The target is an (S)-ureidoglycine aminohydrolase cupin domain-containing protein, or possibly one domain of it. The binding site consists of a strand near its N-terminus, the short helix that follows, and neighboring strands and loops rich in charged residues. The binder is a 91-residue minibinder. All structures and binding outcomes described here come from computation, and none has been measured.

Target sequence: MTTPNFLSVDTDSVEPEAGAPAPDRLISGDPKFRTWNVEERDGGLYAGIWESTPGKWRIVYDEWEFCHILSGVSVISEDGGEARTVRAGDSFVLRPGFKGSWEVLETTRKEYVIKL

Starting binder sequence: GYLKKESLERLEEIAKKYKEVDQIGGYVKGDVGVVEIIFIVDNKKPRYRVMVDLKTKEVKIKNLEGKSDEYMTEEQRKVIKEVIEVLKNEN

Computed backbone of the complex, before any changes:
């Protein structure tokens, strides 16, 4: 239950935004995004839920993002560095300056907090 | 709700046409069509929300970082103009 000072983050409270990576960022597959951007605060603070079907695309971060994986399997690879498989229960942070790719192997859903 | 298939296809065409577009997507909320655009230029990711009232055709544009629009590139302005036209034709 949401009150003035308590906000539930779920897929029932807002309509999702459909999206996809721009073609120039796409590496493989045909990933389709859904984003439930539940919290939006002035100064670039966002919280919500995101989902993607299988595919792989290039990511470049100028934002700070906390991610908690709710379901699915993805691989996050950093340019010149490590590839990391993430699945339900995993939490991680992507920081400004991260460059690499996100590959969805099984439809992945995550909770996120983003600070721009 | 969802934007019409035709509108989503036009947004995909915009993303193919303009190299500064990193991600583009949209939805309908009540009587308002909404498109959110993530650009990328020199590792910076300007983000905008374009909103068009589907009945009155009034347009609102919000910089999601809270920054001034005066530094918007010419390509970003063209993208936003084309997105406005997609949303004005949603009905």
């Amino acid at each position: 239950m949401t009150t003035p000072n308590f906000l539930s983050v779920d897929t029932d409270s807002v309509e999702p935004e459909a999206g996809a990576p721009a073609p120039d960022r796409l590496i493989s597959g045909d990933p389709k995004f859904r984003t439930w951007n539940v919290e939006e605060r002035d100064g670039g603070l966002y919280a919500g839920i995101w989902e993607s079907t299988p595919g792989k695309w290039r990511i470049v971060y100028d934002e700070w993002e906390f991610c908690h994986i709710l379901s699915g399997v993805s691989v996050i690879s950093e340019d010149g560095g490590e590839a990391r498989t993430v699945r339900a229960g995993d939490s991680f942070v992507l920081r400004p300056g991260f460059k690499g790719s996100w590959e969805v192997l099984e439809t992945t859903r995550k909770e996120y907090v983003i600070k721009l | 709700g969802y934007l019409k298939k035709e509108s989503l296809e036009r947004l995909e065409e915009i993303a193919k046409k303009y190299k500064e577009v990193d991600q583009i997507g949209g939805y309908v909320k009540g009587d308002v069509g909404v498109v959110e655009i993530i650009f990328i230029v020199d590792n910076k990711k300007p983000r905008y929300r374009v909103m068009v009232d589907l009945k009155t055709k009034e347009v609102k544009i919000k910089n999601l970082e809270g920054k001034s629009d005066e530094y918007m590139t010419e390509e970003q302005r063209k993208v936003i103009k084309e997105v406005i036209e997609v949303l004005k034709n949603e009905n």

In the starting complex, the binder's first strand pairs with the target strand through backbone hydrogen bonds, binder G26 to target A18 and binder D22 to target A22. The binder's first helix rests against target A22 and P23. Further along the site, binder K45, R47, R49 and K62 form salt bridges with an acidic patch made of target E40, D62 and E63. Every mutation below is in the binder, and each mutant is compared with the current lead, initially the starting design.

The mutation E12->Y is predicted to be advantageous. Glutamate at this position in the first helix has no stable contact with the target, whereas tyrosine lies against target A20. The ring probably helps by covering a small nonpolar surface that a carboxylate suits poorly. Elsewhere, binder E36 stops packing against target E17, and binder R47 loses its salt bridge to target D62. This mutant becomes the current lead.

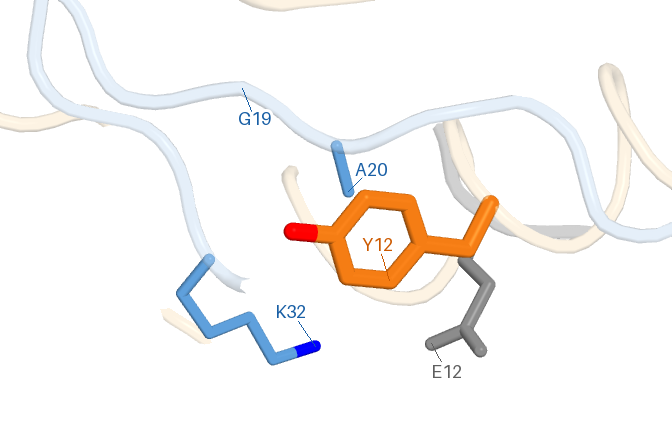
E12->Y near target G19, A20 and K32, with the old side chain in gray, the new one in orange and target residues in blue. Throughout, dashed lines are the polar contacts of just the one model drawn; the description keeps to bonds found in a majority of the models.

With N43->D, predicted binding is stronger. In its binder loop, asparagine only grazes target V60, D62 and K99. Aspartate has nearly the same shape but carries a negative charge, and it forms a salt bridge with K99, the likely source of the gain. D43 joins Y12 in the current lead.

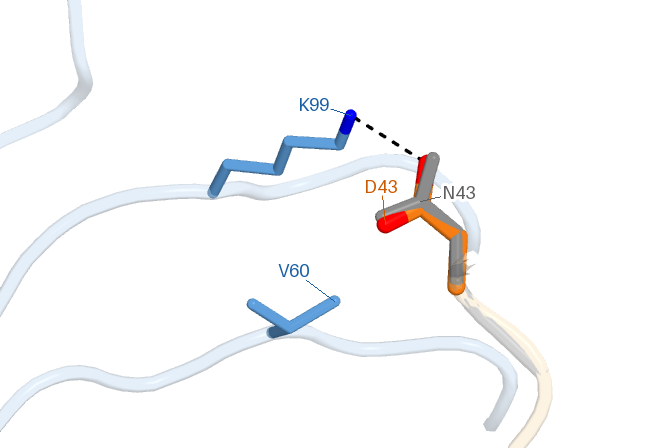
N43->D beside target V60 and K99.

K19->R leaves predicted binding about the same. This loop residue hydrogen-bonds to target R25 through its backbone, which arginine does just as lysine does. The current lead keeps K19.

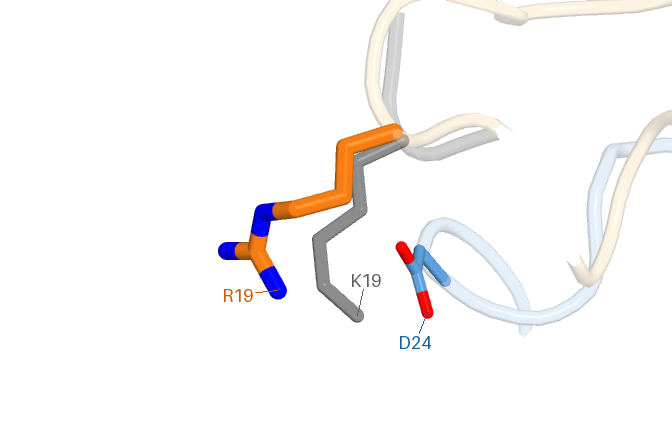
K19->R shown with target D24.

E36->N, in the second strand, is strongly favored by the calculation. The glutamate places its negative charge close to that of target E17. Asparagine is neutral, and it both hydrogen-bonds to E17 and packs against it, so a likely repulsion gives way to an attraction. Other contacts appear too: binder Y12 meets target G19, binder V21 meets target A22, and binder R47 regains its salt bridge to target D62. The mutation is carried forward.

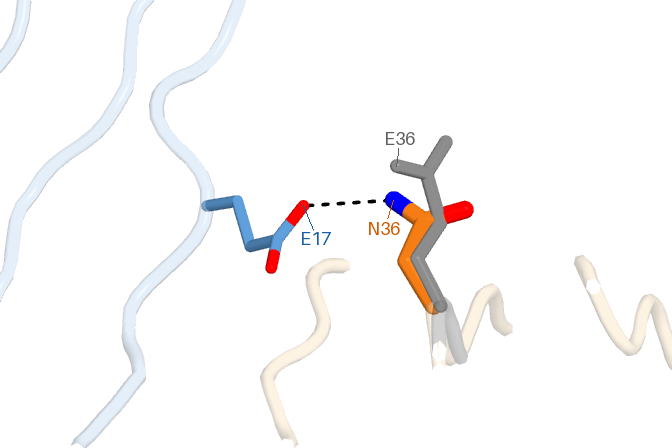
E36->N next to target E17.

The double mutant K16->G and I40->L is predicted to bind better. In the first helix, glycine gives up most of the contact that lysine makes with target P23. At loop position 40, leucine retains isoleucine's contact with target V60 and also reaches target R25, while binder Y12 gains contact with target K32. The broader packing may explain the gain, but neither mutation is tested alone, so the credit belongs to the pair. Both enter the current lead.

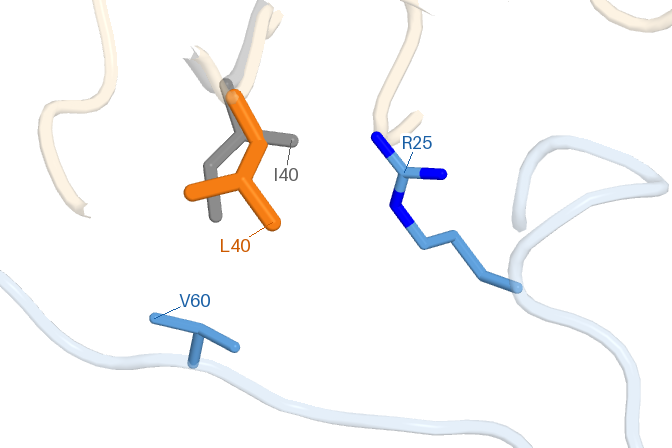
I40->L with target R25 and V60.

V21->W is expected to reduce affinity. Valine, in the loop before the first strand, sits against target A22 while its backbone hydrogen-bonds to target R25. Tryptophan hardly engages either, which suggests that the large ring does not fit and displaces the loop. Binder Y12, K19 and I24 pick up contacts with target P23, D24 and A22, respectively, but binder Y2 loses target R34 and binder L8 loses target A18. V21 stays.

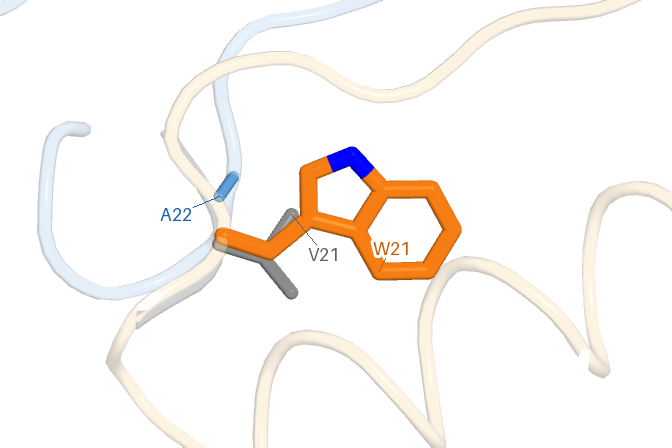
V21->W beside target A22.

G26->H, in the first strand, is predicted to be tolerated, with no clear gain. Histidine preserves glycine's backbone pairing with target A18, so that bond does not seem to require a tiny residue. Binder Y2 meanwhile trades its contacts with target R34 and its packing against target P16 for contact with target E15 and a hydrogen bond to the P16 backbone. The current lead is unchanged.

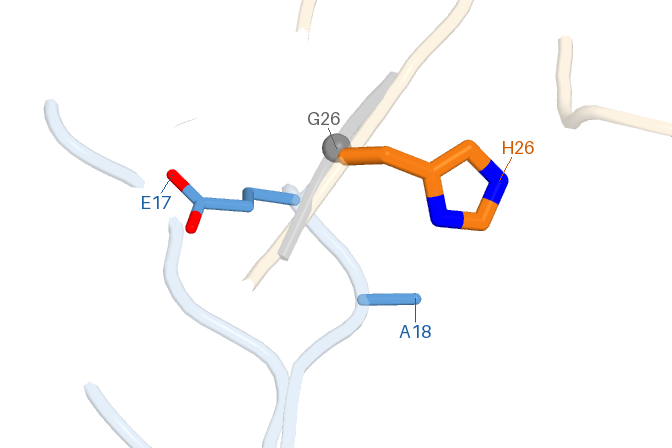
G26->H with target E17 and A18.

The calculation neither favors nor disfavors I24->V. Both residues are beta-branched and well suited to a strand, and both pair with target A20 through the backbone. Isoleucine's extra carbon appears to matter little, and the mutation is not adopted.

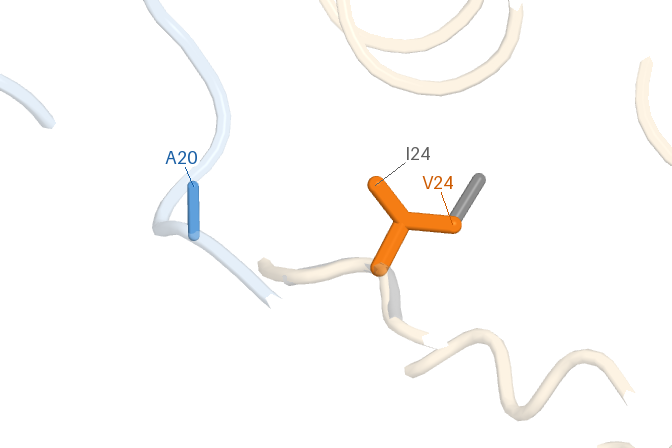
I24->V alongside target A20.

Together, E65->N and S68->T have little effect on predicted binding. Asparagine removes a negative charge from the vicinity of target D62 and only brushes target L116, while loop position 68 has no lasting target contact as serine or threonine. Unlike binder N36, N65 gains no hydrogen bond to the target, which may be why relieving this like-charge pair achieves so little. Neither mutation is kept.

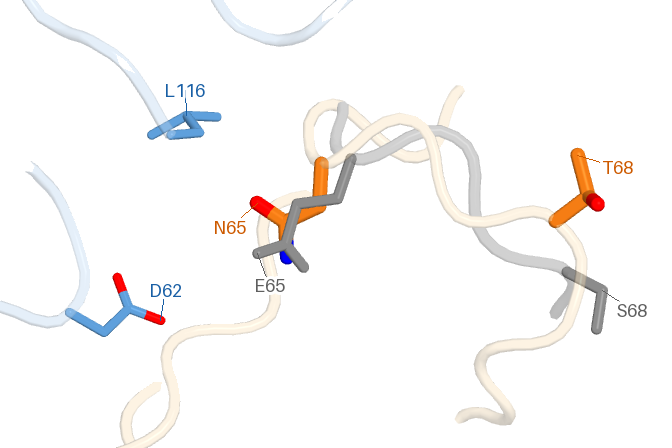
E65->N and S68->T, with target D62 and L116.

The D22->N mutant is predicted to bind about as well as the current lead. Backbone pairing with target A22 survives, and a hydrogen bond to target R25 replaces aspartate's salt bridge and packing there. A neutral polar partner apparently serves this arginine adequately. D22 remains.

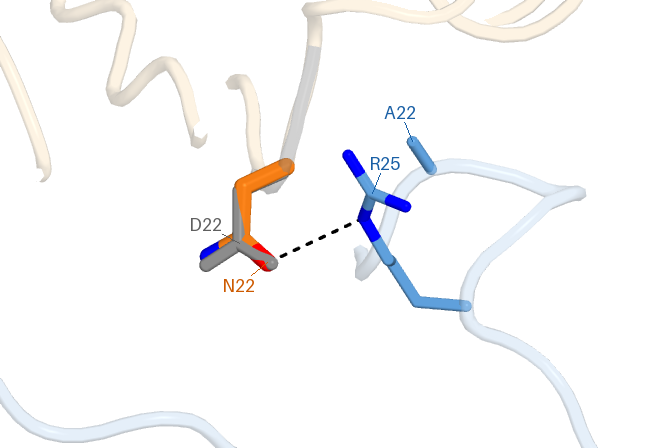
D22->N near target A22 and R25.

Combining Y2->A with K44->L is predicted to be neutral. Near the binder's N-terminus, tyrosine lies against target P16, A18 and R34 and hydrogen-bonds to R34, and alanine keeps none of this. Loop position 44 only skims target D62, whether lysine or leucine. The contacts do not explain why losing the tyrosine costs so little, although chain ends are often mobile. The pair is not carried forward.

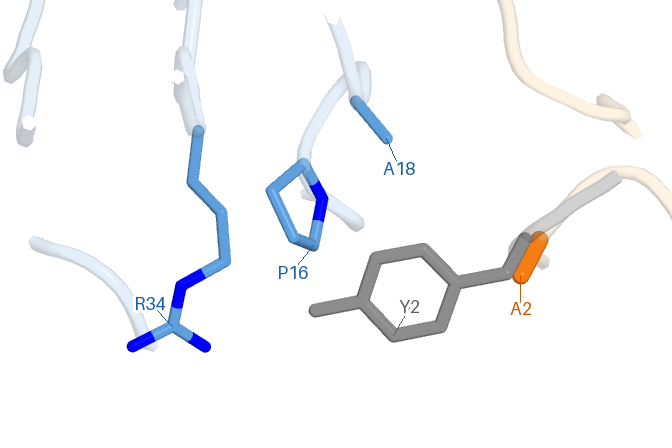
Y2->A with target P16, A18 and R34.

L40->V is expected to leave affinity much as it is. The shorter valine scarcely reaches target R25 and V60, both of which leucine contacts. Binder K45 gains packing against target V60 and Y61, which may compensate. The current lead retains leucine.

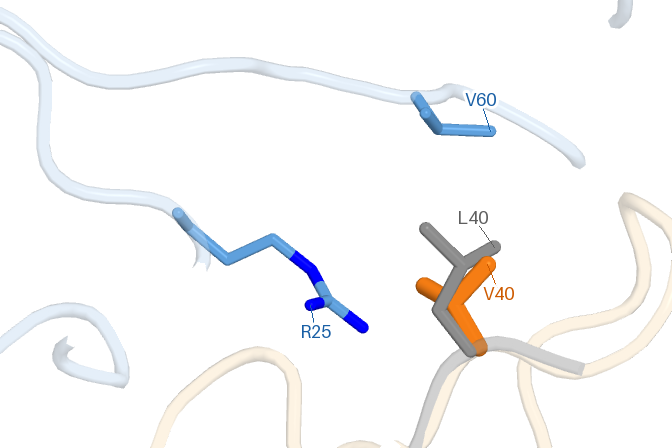
L40->V beside target R25 and V60.

Predicted binding is weaker for the mutant carrying G25->H and R47->A. In the first strand, glycine makes only glancing contact with target E17, A18 and G19, whereas histidine rests against target G19 and F33. In the third strand, alanine forfeits arginine's salt bridges to target D62 and E63 and its contact with target L116. Binder K44 now pairs with D62 and binder K45 packs against E63, but binder Y2 loses target R34 and binder D22 loses its packing against target R25. Removing the arginine is a plausible cause, though crowding by histidine cannot be excluded. Both mutations are set aside.

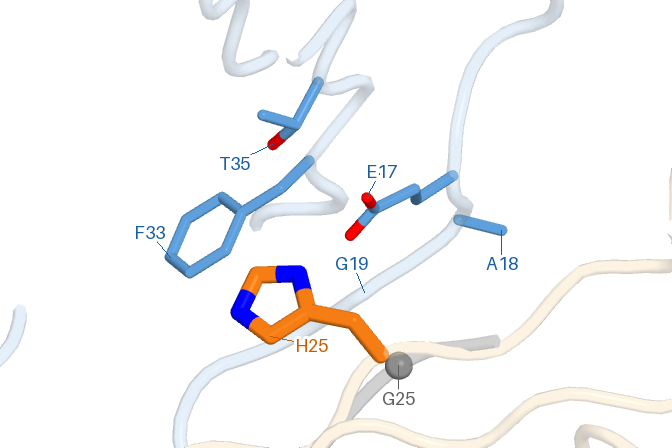
G25->H among target E17, A18, G19, F33 and T35.

G26->E makes no appreciable difference in the calculation. As with histidine, the backbone bond to target A18 persists, again suggesting that this position contributes mainly through its main chain. Binder Y2 exchanges its hold on target R34 for a hydrogen bond to the backbone of target P16, and binder L8 loses contact with A18. Glycine stays.

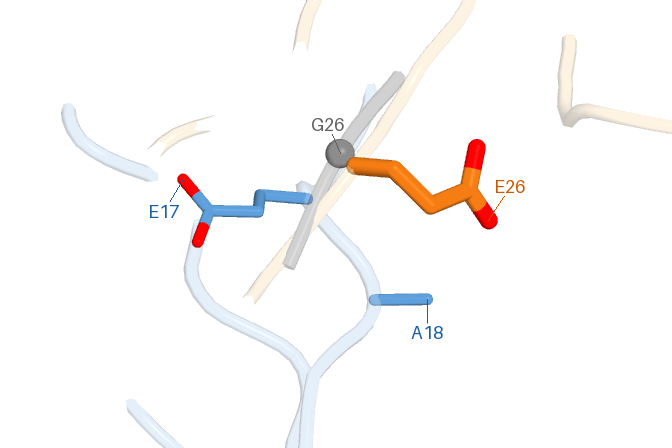
G26->E near target E17 and A18.

K62->L, in the fourth strand, is predicted to be tolerated without benefit. This lysine forms a salt bridge with target E40 in the starting design, but in the current lead the two are barely in contact. Leucine makes no consistent target contact, so there seems to be little either to lose or to gain. K62 is retained.

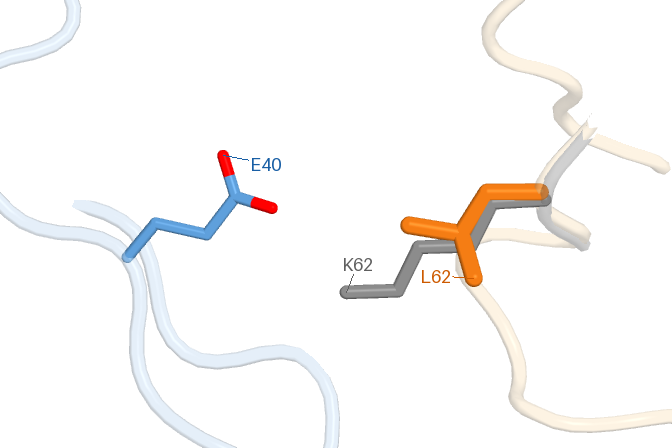
K62->L shown with target E40.

Pairing E65->N with R77->K yields essentially unchanged predicted binding. N65 again removes the like charge near target D62 and just grazes target L116. Position 77, in the second helix, has no persistent target contact with either basic residue. This agrees with the earlier mutant containing N65, and the current lead stands.

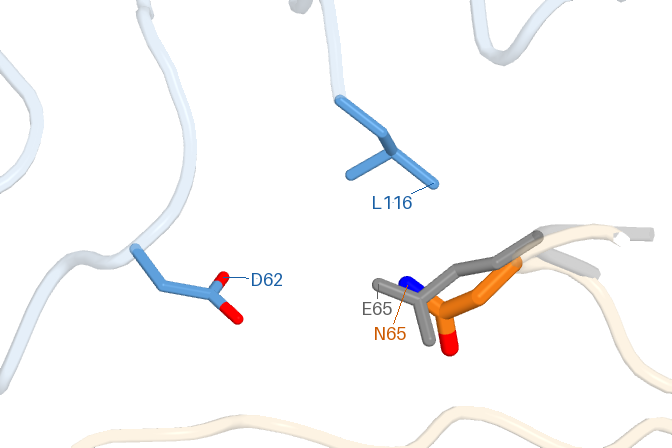
E65->N near target D62 and L116.

Q23->W is predicted to be damaging. Glutamine in the first strand contacts target F33, and tryptophan extends that contact to target E17, G19 and A20, while binder L40 loses its packing against target R25. That loss is an incomplete explanation, since L40->V gives up much the same contact without penalty. The bulky ring may instead strain the fit of the paired strands, so touching more of the target is no guarantee of improvement. Q23 is kept.

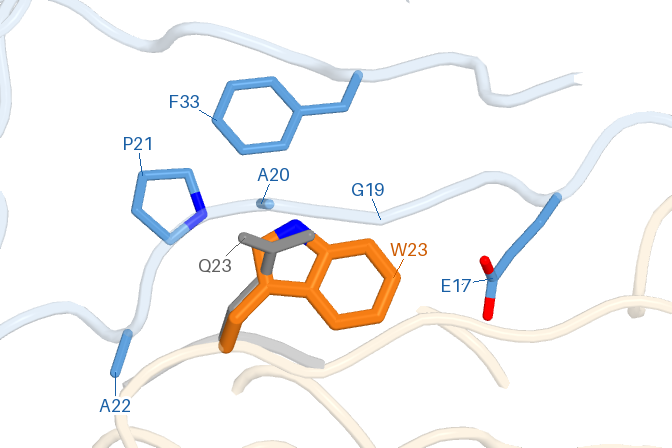
Q23->W among target E17, G19, A20, P21, A22 and F33.

With Y27->H, the binder is predicted to bind neither better nor worse. Either ring at this first-strand position lies against target E17, and histidine adds a hydrogen bond to it. Such a bond must replace bonds to water, which may cancel its benefit. Tyrosine remains.

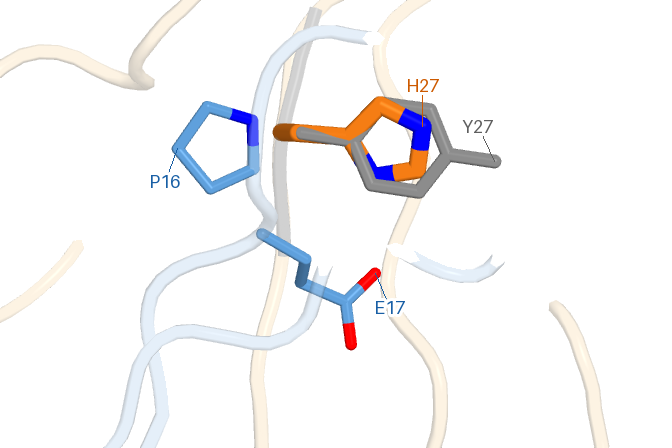
Y27->H beside target P16 and E17.

L40->M is not expected to change affinity appreciably. Methionine, flexible and nonpolar, covers target R25 and V60 as leucine does. Taken with valine, this suggests that the position accepts a range of hydrophobic shapes. The current lead keeps L40.

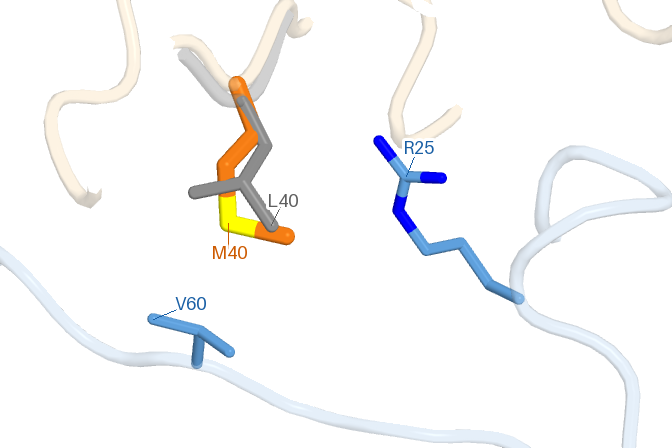
L40->M with target R25 and V60.

The best design overall carries E12->Y, K16->G, E36->N, I40->L and N43->D. It is predicted to bind far better than the starting design, and its interface is modelled with confidence.

Final binder sequence: GYLKKESLERLYEIAGKYKEVDQIGGYVKGDVGVVNIIFLVDDKKPRYRVMVDLKTKEVKIKNLEGKSDEYMTEEQRKVIKEVIEVLKNEN

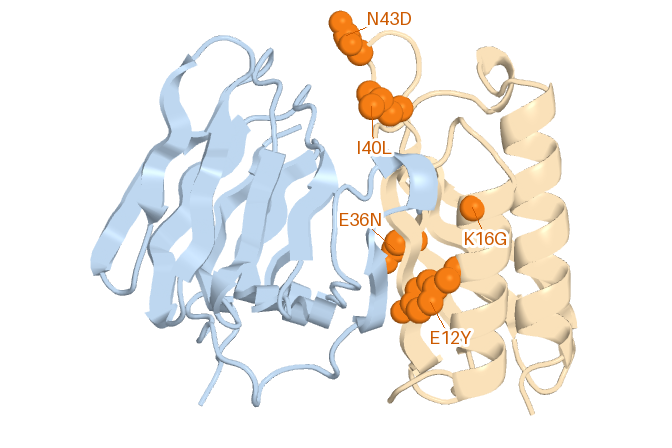
The whole final complex, with the target in pale blue, the binder in pale orange and side chains that differ from the start as orange spheres.

For this target, the predictions favor a binder whose strand pairs through the backbone at positions 22, 24 and 26 with target A22, A20 and A18, with some freedom in those side chains. The strongest preference is at binder position 36, for a neutral hydrogen-bonding residue such as asparagine opposite target E17. They also favor an aromatic ring at binder position 12 over target G19 and A20, and an acid at position 43 facing target K99. Binder position 40 accepts leucine, valine or methionine near target R25 and V60. Basic residues at binder positions 45, 47 and 49 complement the acidic patch, and R47 is probably worth preserving, though it is changed only as part of a pair.

The predictions argue against a negative charge at binder position 36, against tryptophan at 21 or 23, where the smaller valine and glutamine fare better, and against combining histidine at 25 with the loss of R47.